# Reshaping an antibody against a Campylobacter Panacea domain

A lone tryptophan sits among the leucines and lysines of a largely helical site on a Panacea domain-containing protein from Campylobacter. Here an antibody Fv aimed at that site is altered one mutant at a time, and each is compared with the baseline, the best design so far. All structures and effects come from computer predictions, not measurements.

Target sequence: MEILDIVAYFIKNSKEELTKGRLNKLIYLADWKNCLEYNKQLTNIKWKFNHYGPYVDKIQEEINNDVYKRIDIKSKKTKFGNPKYVVEISKNKDFVEPNENQKKILDFILKLTNELDWNKFINLVYSTYPVKVSGRGEIMDLVKLSTEYKDKKHNVK

Starting antibody: VH: EVQLVESGGGVVQPGGSLRLSCAVSGFTVSDDDMHWVRQAPGKGLDWVSLITDDGGNTYYADSVKGRFTISRDSSKNSLYLQMNSLRTEDTALYYCAKLNDVPISLGDSDGDIWGQGTMVTVSS VL: DIQMTQSPSSLSASVGDRVTITCRASQSVTAYLNWYQQKPGKAPKLLIYVADILLSGVPSRFSGSGSGTDFTLTISSLQPEDFATYYCQQDFDLPYTFGPGTKVDIK

The predicted pose of the binder on its target:
Amino acid sequence: MEILDIVAYFIKNSKEELTKGRLNKLIYLADWKNCLEYNKQLTNIKWKFNHYGPYVDKIQEEINNDVYKRIDIKSKKTKFGNPKYVVEISKNKDFVEPNENQKKILDFILKLTNELDWNKFINLVYSTYPVKVSGRGEIMDLVKLSTEYKDKKHNVK
Amino acid sequence: EVQLVESGGGVVQPGGSLRLSCAVSGFTVSDDDMHWVRQAPGKGLDWVSLITDDGGNTYYADSVKGRFTISRDSSKNSLYLQMNSLRTEDTALYYCAKLNDVPISLGDSDGDIWGQGTMVTVSS
Amino acid sequence: DIQMTQSPSSLSASVGDRVTITCRASQSVTAYLNWYQQKPGKAPKLLIYVADILLSGVPSRFSGSGSGTDFTLTISSLQPEDFATYYCQQDFDLPYTFGPGTKVDIK
Repeated sequence: MEILDIVAYFIKNSKEELTKGRLNKLIYLADWKNCLEYNKQLTNIKWKFNHYGPYVDKIQEEINNDVYKRIDIKSKKTKFGNPKYVVEISKNKDFVEPNENQKKILDFILKLTNELDWNKFINLVYSTYPVKVSGRGEIMDLVKLSTEYKDKKHNVK
Repeated sequence: EVQLVESGGGVVQPGGSLRLSCAVSGFTVSDDDMHWVRQAPGKGLDWVSLITDDGGNTYYADSVKGRFTISRDSSKNSLYLQMNSLRTEDTALYYCAKLNDVPISLGDSDGDIWGQGTMVTVSS
Repeated sequence: DIQMTQSPSSLSASVGDRVTITCRASQSVTAYLNWYQQKPGKAPKLLIYVADILLSGVPSRFSGSGSGTDFTLTISSLQPEDFATYYCQQDFDLPYTFGPGTKVDIK
């Protein structure tokens, strides 16, 4: 699966409109969970811990660079008049479906997060090991961090 | 191997105090959230307290707030529960546990770890 | 605090029977519901987390379902080693709370 295939999967299976910020964090959680299960990321994203927590521009870049223009980012208003940026599918074609293992990871993240309000959702993200051990501005090597996390928990002989 | 061993239980009068200890082996006590859970004889499970892995936060069931204090000592790789102003309803087997609580662990594939418990009896 | 109830409080069953235990939360816990097994004289043991995910090593005859306030543990074909007390537990909000337990006895 490429990044846009994962984006499409999360858009299709989220219960509510999916904001750009929430999308970034969902893909981060999916990459981290896949590292815990399979010692590799789902994506090739080089995650960085910055002002917004785990964040990258690459996801928006992939959306913007899609020659088929299959996904839009739309500015909308909350009922209080504040802007929000929603990701939507405009053309639903040529997205690759997840295989069985990928689907397990993506569905697991959706099950944990789909009904969480923003505060509980962001608390879940900030409770993860890479966020806890990384300094601002650092690249988070999720594969290395997952090995480190597992070694600490198991104290392997 | 991973193991939790509780100690410090005993018989005490109402209003008394006890300090429970949990010796942790096979992992570092500060690497995970740690819990105390109790079970009165013939009764169900009753969550008591949590200390977060960074040690910054402690949480308590309402029934023990203000009377019990959870703590840990990284140099001894141990978890503690200081119990003050004990009541007869505190009589229980006390477990030290690493739970698989999803908001913190994303559902650790190794699951939960429990000790065998230490008995606390509060009676006059 | 989120109150947890279980039904039935006890049941008797034979080896090979299908067993169903229900758990109800006083308010939504979303999918944040765990199932534990406890045998006499032993510590509890996690079977299922996130409502329906079997912990590694748990036999496939165990299954969980539900979301929100109503949850079910099912044992499709009861085995001799499954006679135990089963507890549900929510980990959505602190304080975490357990159900009162369901004892499964030999008929």

Numbering runs sequentially along each chain, not by an antibody convention. At the start, heavy-chain L106 rests against target W32, while the light chain covers target F108 through K120.

## Heavy-chain V102L and I104N

Both replacements lie in CDR-H3, where V102 has no lasting contact and I104 only grazes target S127. The mutant is computed to be neutral, so the baseline stands. L102 reaches target L112 and N104 hydrogen-bonds to target K132, but added contacts need not mean a better design.

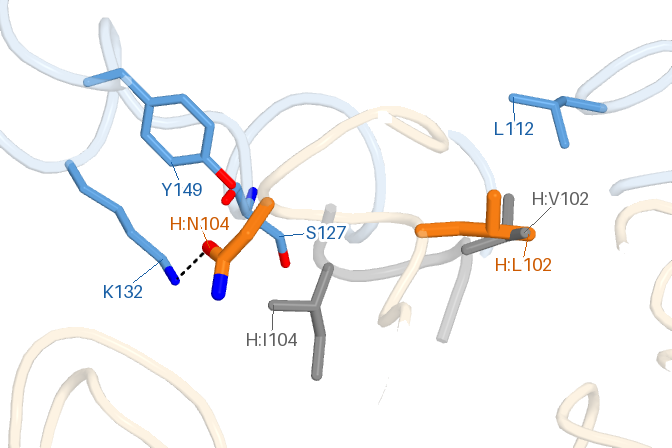
Heavy-chain V102L and I104N near target L112, S127, K132 and Y149, with old side chains gray, new ones orange and target residues blue. Here and below, any dashes link polar atoms that lie close in one sampled model; a bond that most other predictions lack is treated as absent in the text.

## Heavy-chain D32E with light-chain Y32N and F92L

Heavy-chain D32 forms a salt bridge with target K153. Light-chain Y32 lies against target L112 and hydrogen-bonds to its backbone, while F92 covers target L116 and K120, bonding to the latter through its own backbone.

The combination is computed to be unfavorable and is dropped. E32 keeps the salt bridge, but N32 and L92 merely brush target L112 and L116. Losing the tyrosine's ring and hydrogen bond is a plausible cause, though not an isolated one.

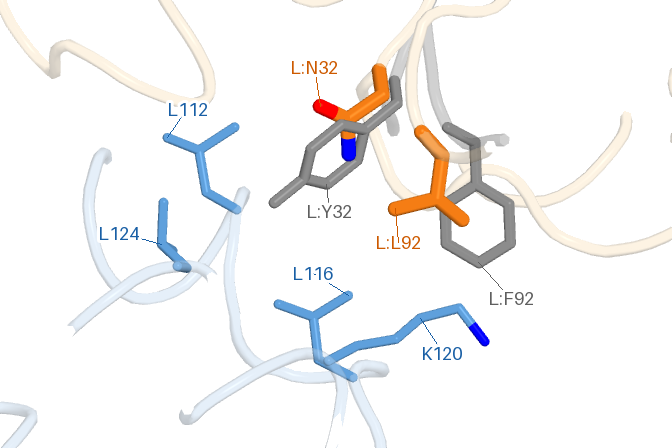
Light-chain Y32N and F92L beside target L112, L116, K120 and L124.

## Heavy-chain D54S

D54, in CDR-H2, makes no consistent contact with the target. Its replacement is computed to be neutral and is not kept. Serine also stays clear of the target, which probably explains the indifference.

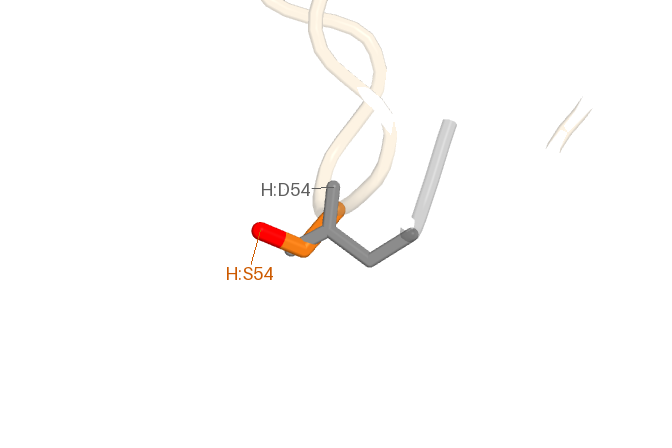
Heavy-chain D54S, with no target residue close enough to draw.

## Heavy-chain D31N and D32Y

In CDR-H1, D31 leans on target K152 and D32 pairs with target K153. Replacing both is computed to be favorable, and this mutant becomes the baseline.

N31 hydrogen-bonds to the backbone of target K152 and, through its own backbone, to K153. Y32 lies along K153 and bonds to the backbone of target K153 and H154. These contacts seem to outweigh the lost salt bridge, although the credit belongs to the pair.

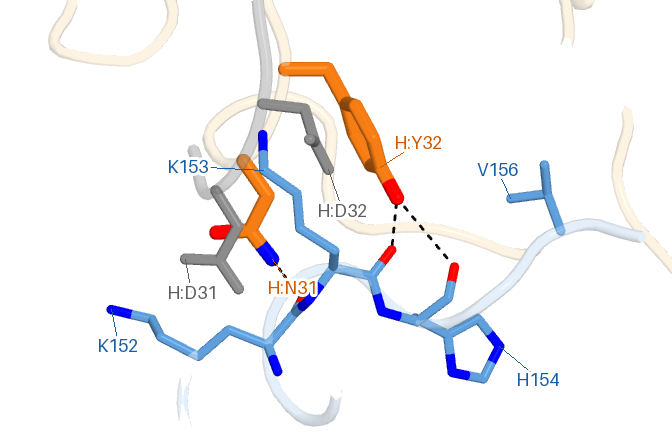
Heavy-chain D31N and D32Y with target K152, K153, H154 and V156.

## Heavy-chain D108P

D108, in CDR-H3, sits close to target E37, another negative charge. Proline here is computed to be favorable and is carried forward. Its ring settles against E37, so relief of repulsion is the likely reason, perhaps helped by a stiffer loop.

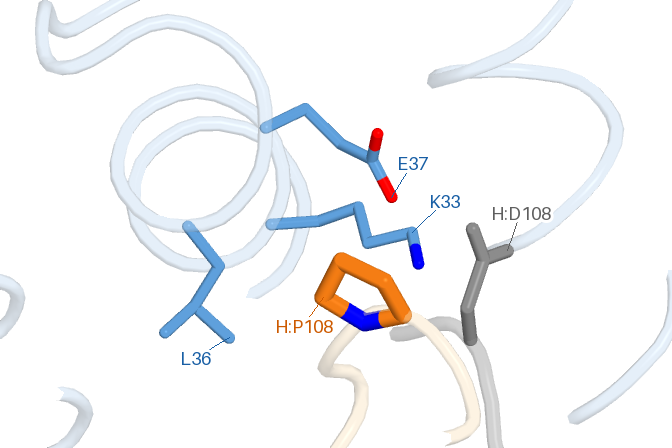
Heavy-chain D108P next to target K33, L36 and E37.

## Heavy-chain D53W with light-chain V50D and D93Q

Heavy-chain D53 and light-chain D93 form salt bridges with target K132 and K120, respectively. Light-chain V50 nestles against target K111 and L112.

Computed to be strongly unfavorable, this mutant is discarded. The model cannot place it reliably, so its contacts are unknown. Removing the salt bridges and putting a charge beside a leucine could each contribute.

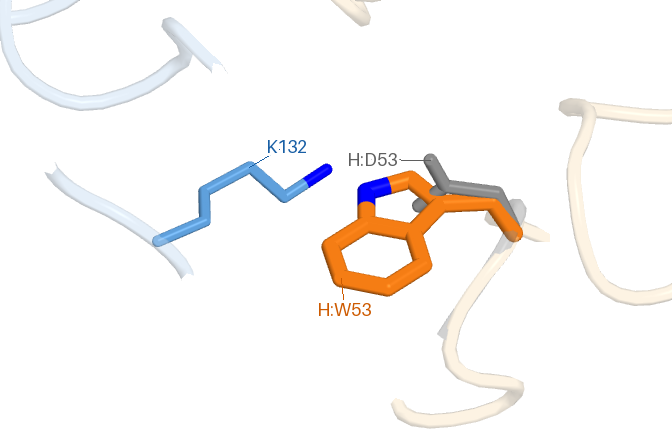
Heavy-chain D53W near target K132, with the mutant laid onto the baseline's pose.

## Heavy-chain V102D

In the current baseline, V102 touches target F108. The replacement is computed to be neutral and is set aside.

D102 only skims target Y149, and the antibody sits differently. Heavy-chain P103 and I104 gain target L112, while heavy-chain L106 leaves target L29 and W32 and heavy-chain D101 loses its salt bridge to target K153. Gains and losses apparently cancel.

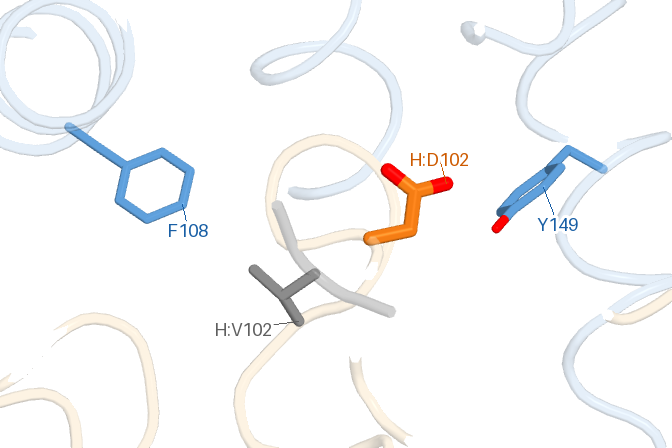
Heavy-chain V102D with target F108 and Y149.

## Heavy-chain F27I, I104V and L106V

F27, in CDR-H1, has no regular partner, and I104 lightly touches target L124, S127 and T128. L106 rests against target L29 and W32, with a backbone hydrogen bond to target K33.

No clear change is computed, and the baseline stays. I27 grazes target K153 and N155, V104 loses touch, and V106 just reaches target L36. The contacts do not explain why shortening L106 is tolerated.

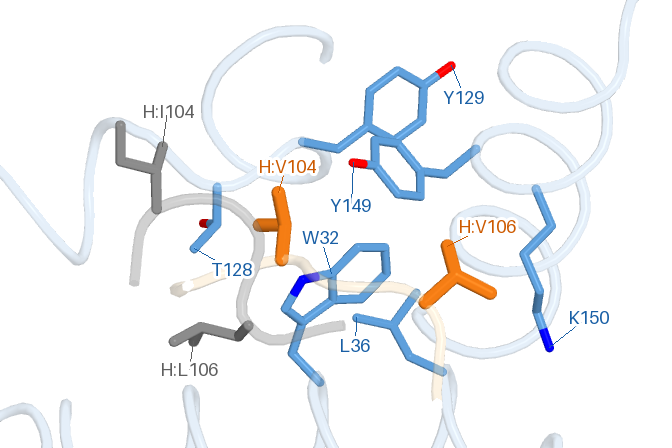
Heavy-chain I104V and L106V near target W32, L36, T128 and Y149, with the old binder laid onto the new pose.

## Heavy-chain G107A

G107, in CDR-H3, makes glancing contact with target K33 and L36. Alanine is computed to be neutral and is not adopted. It also brushes target Y149, suggesting room for a methyl group but little to gain.

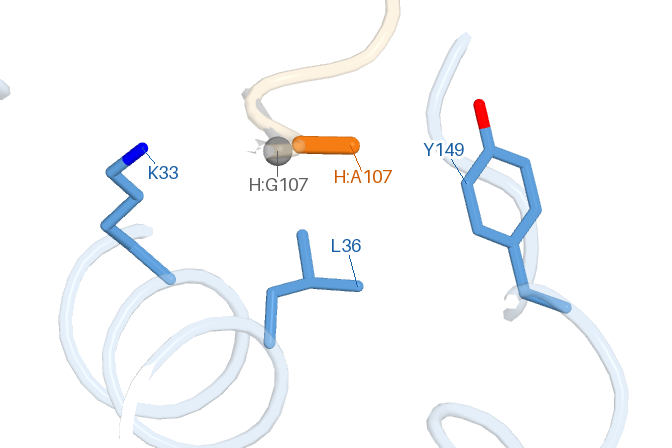
Heavy-chain G107A among target K33, L36 and Y149.

## Light-chain D52Y

D52, in CDR-L2, forms a salt bridge with target K111. The replacement is computed to be strongly unfavorable, leaving the baseline in place.

Tyrosine still lies against K111 but cannot balance its charge, and light-chain V50 trades K111 for target F108. New hydrogen bonds elsewhere in the light chain do not compensate. This lysine appears to need an acidic partner.

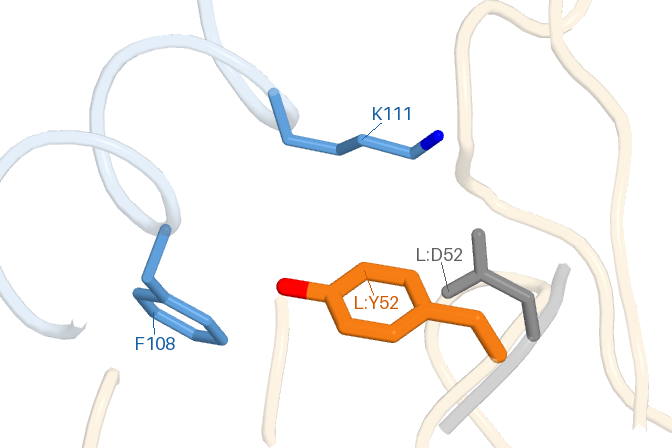
Light-chain D52Y beside target F108 and K111.

## Heavy-chain N31I

N31 touches target K152 and hydrogen-bonds with both K152 and K153. Isoleucine is computed to be neutral, so asparagine stays.

I31 lies against both lysines without those bonds, and heavy-chain Y32 loses its bond to the K153 backbone. Nonpolar contact with the lysines' long carbon chains may make up the difference.

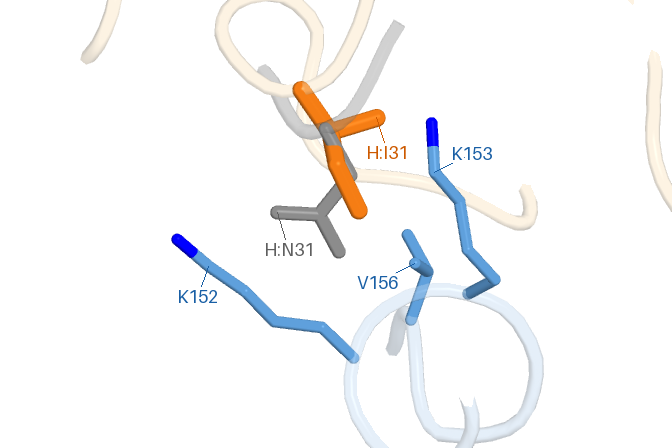
Heavy-chain N31I with target K152, K153 and V156.

## Heavy-chain F27D

F27 has no persistent contact with the target. Changing it to aspartate is computed to be unfavorable, and the mutant is dropped.

D27 reaches target V156, but heavy-chain N31 loses its hold on target K152 and K153. Since isoleucine was tolerated in an earlier combination, a hydrophobic residue here may support the shape of CDR-H1.

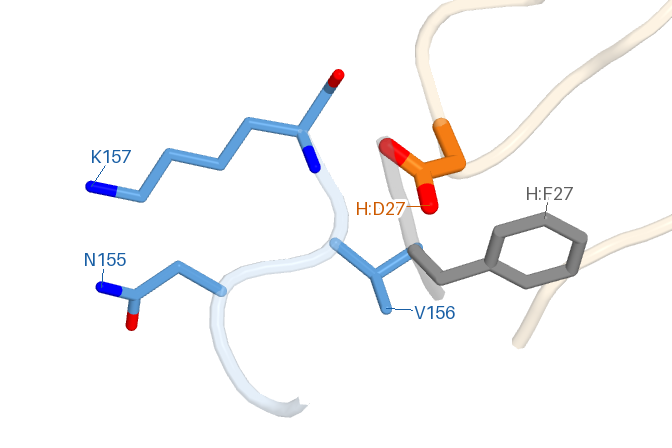
Heavy-chain F27D near target N155, V156 and K157.

## Heavy-chain D53Y and L106E with light-chain V50L

Heavy-chain D53 pairs with target K132, and L106 meets target L29, W32 and K33. Light-chain V50 touches target K111 and L112. Together, the replacements are computed to be unfavorable and are not kept.

The antibody moves on the target. Y53 rests against K132, whose salt bridge passes to heavy-chain D54, and L50 adds target F108. E106 keeps only the backbone bond to K33, while heavy-chain D101 loses target K153. A charge at the formerly hydrophobic contact may be costly, but the effects cannot be separated.

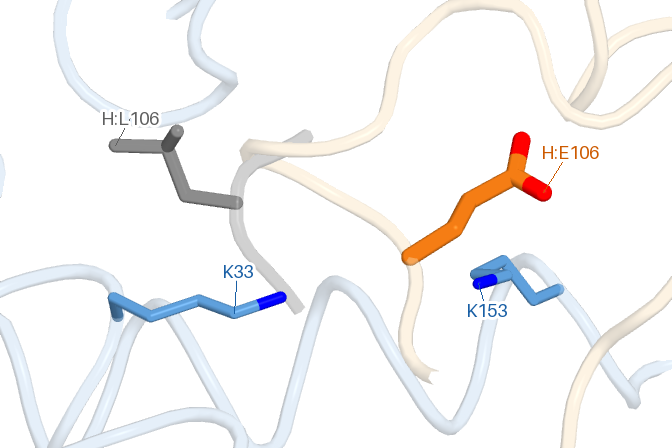
Heavy-chain L106E with target K33 and K153, the old binder laid onto the new pose.

## Light-chain T30V, I53E and F92L

T30 in CDR-L1 touches target E115, I53 in CDR-L2 touches target F108, and F92 in CDR-L3 covers target L116 and K120. This set is computed to be favorable and becomes the baseline.

V30 stays against E115, and E53 keeps F108 while adding a salt bridge to target K111. L92 retains only K120, but light-chain Y32 now reaches L116. The extra acid is a plausible contributor, though none of these replacements is tested alone. F92L also appeared in an unfavorable mutant, so its own effect is unknown.

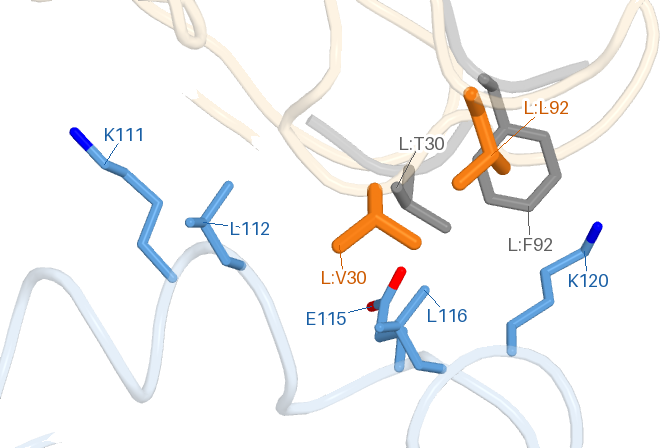
Light-chain T30V and F92L with target K111, L112, E115, L116 and K120.

## The resulting design

The last mutant is the best overall, carrying heavy-chain D31N, D32Y and D108P with light-chain T30V, I53E and F92L. It is computed to be far more favorable than the start, and its interface is predicted with confidence.

Final antibody: VH: EVQLVESGGGVVQPGGSLRLSCAVSGFTVSNYDMHWVRQAPGKGLDWVSLITDDGGNTYYADSVKGRFTISRDSSKNSLYLQMNSLRTEDTALYYCAKLNDVPISLGPSDGDIWGQGTMVTVSS VL: DIQMTQSPSSLSASVGDRVTITCRASQSVVAYLNWYQQKPGKAPKLLIYVADELLSGVPSRFSGSGSGTDFTLTISSLQPEDFATYYCQQDLDLPYTFGPGTKVDIK

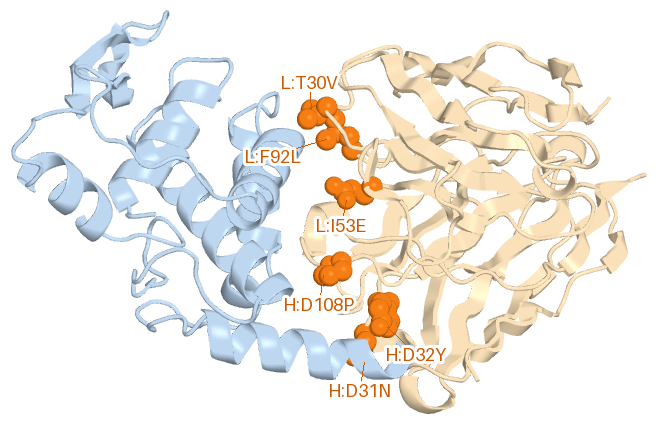
The final complex, with the target pale blue, the binder pale orange and side chains that differ from the start as orange spheres.

## What this target wants

The predictions favor acids facing the target's lysines, most clearly light-chain D52 at K111, with light-chain E53 alongside. Light-chain D93 at target K120, heavy-chain D53 at K132 and heavy-chain D101 at K153 fit the pattern, though none is tested alone. At target K152 and K153, heavy-chain CDR-H1 does better with tyrosine at 32 and asparagine or isoleucine at 31 than with its original aspartates.

Between the charges, the models place aromatic and nonpolar side chains: light-chain Y32 and V50 around target L112, and heavy-chain L106 against target W32, where valine seems tolerable. Facing target E37, they favor an uncharged proline at heavy-chain 108. They argue against an acid there or at heavy-chain 27, against giving up light-chain D52, and, more tentatively, against shrinking light-chain Y32 or putting charges at light-chain 50 and heavy-chain 106.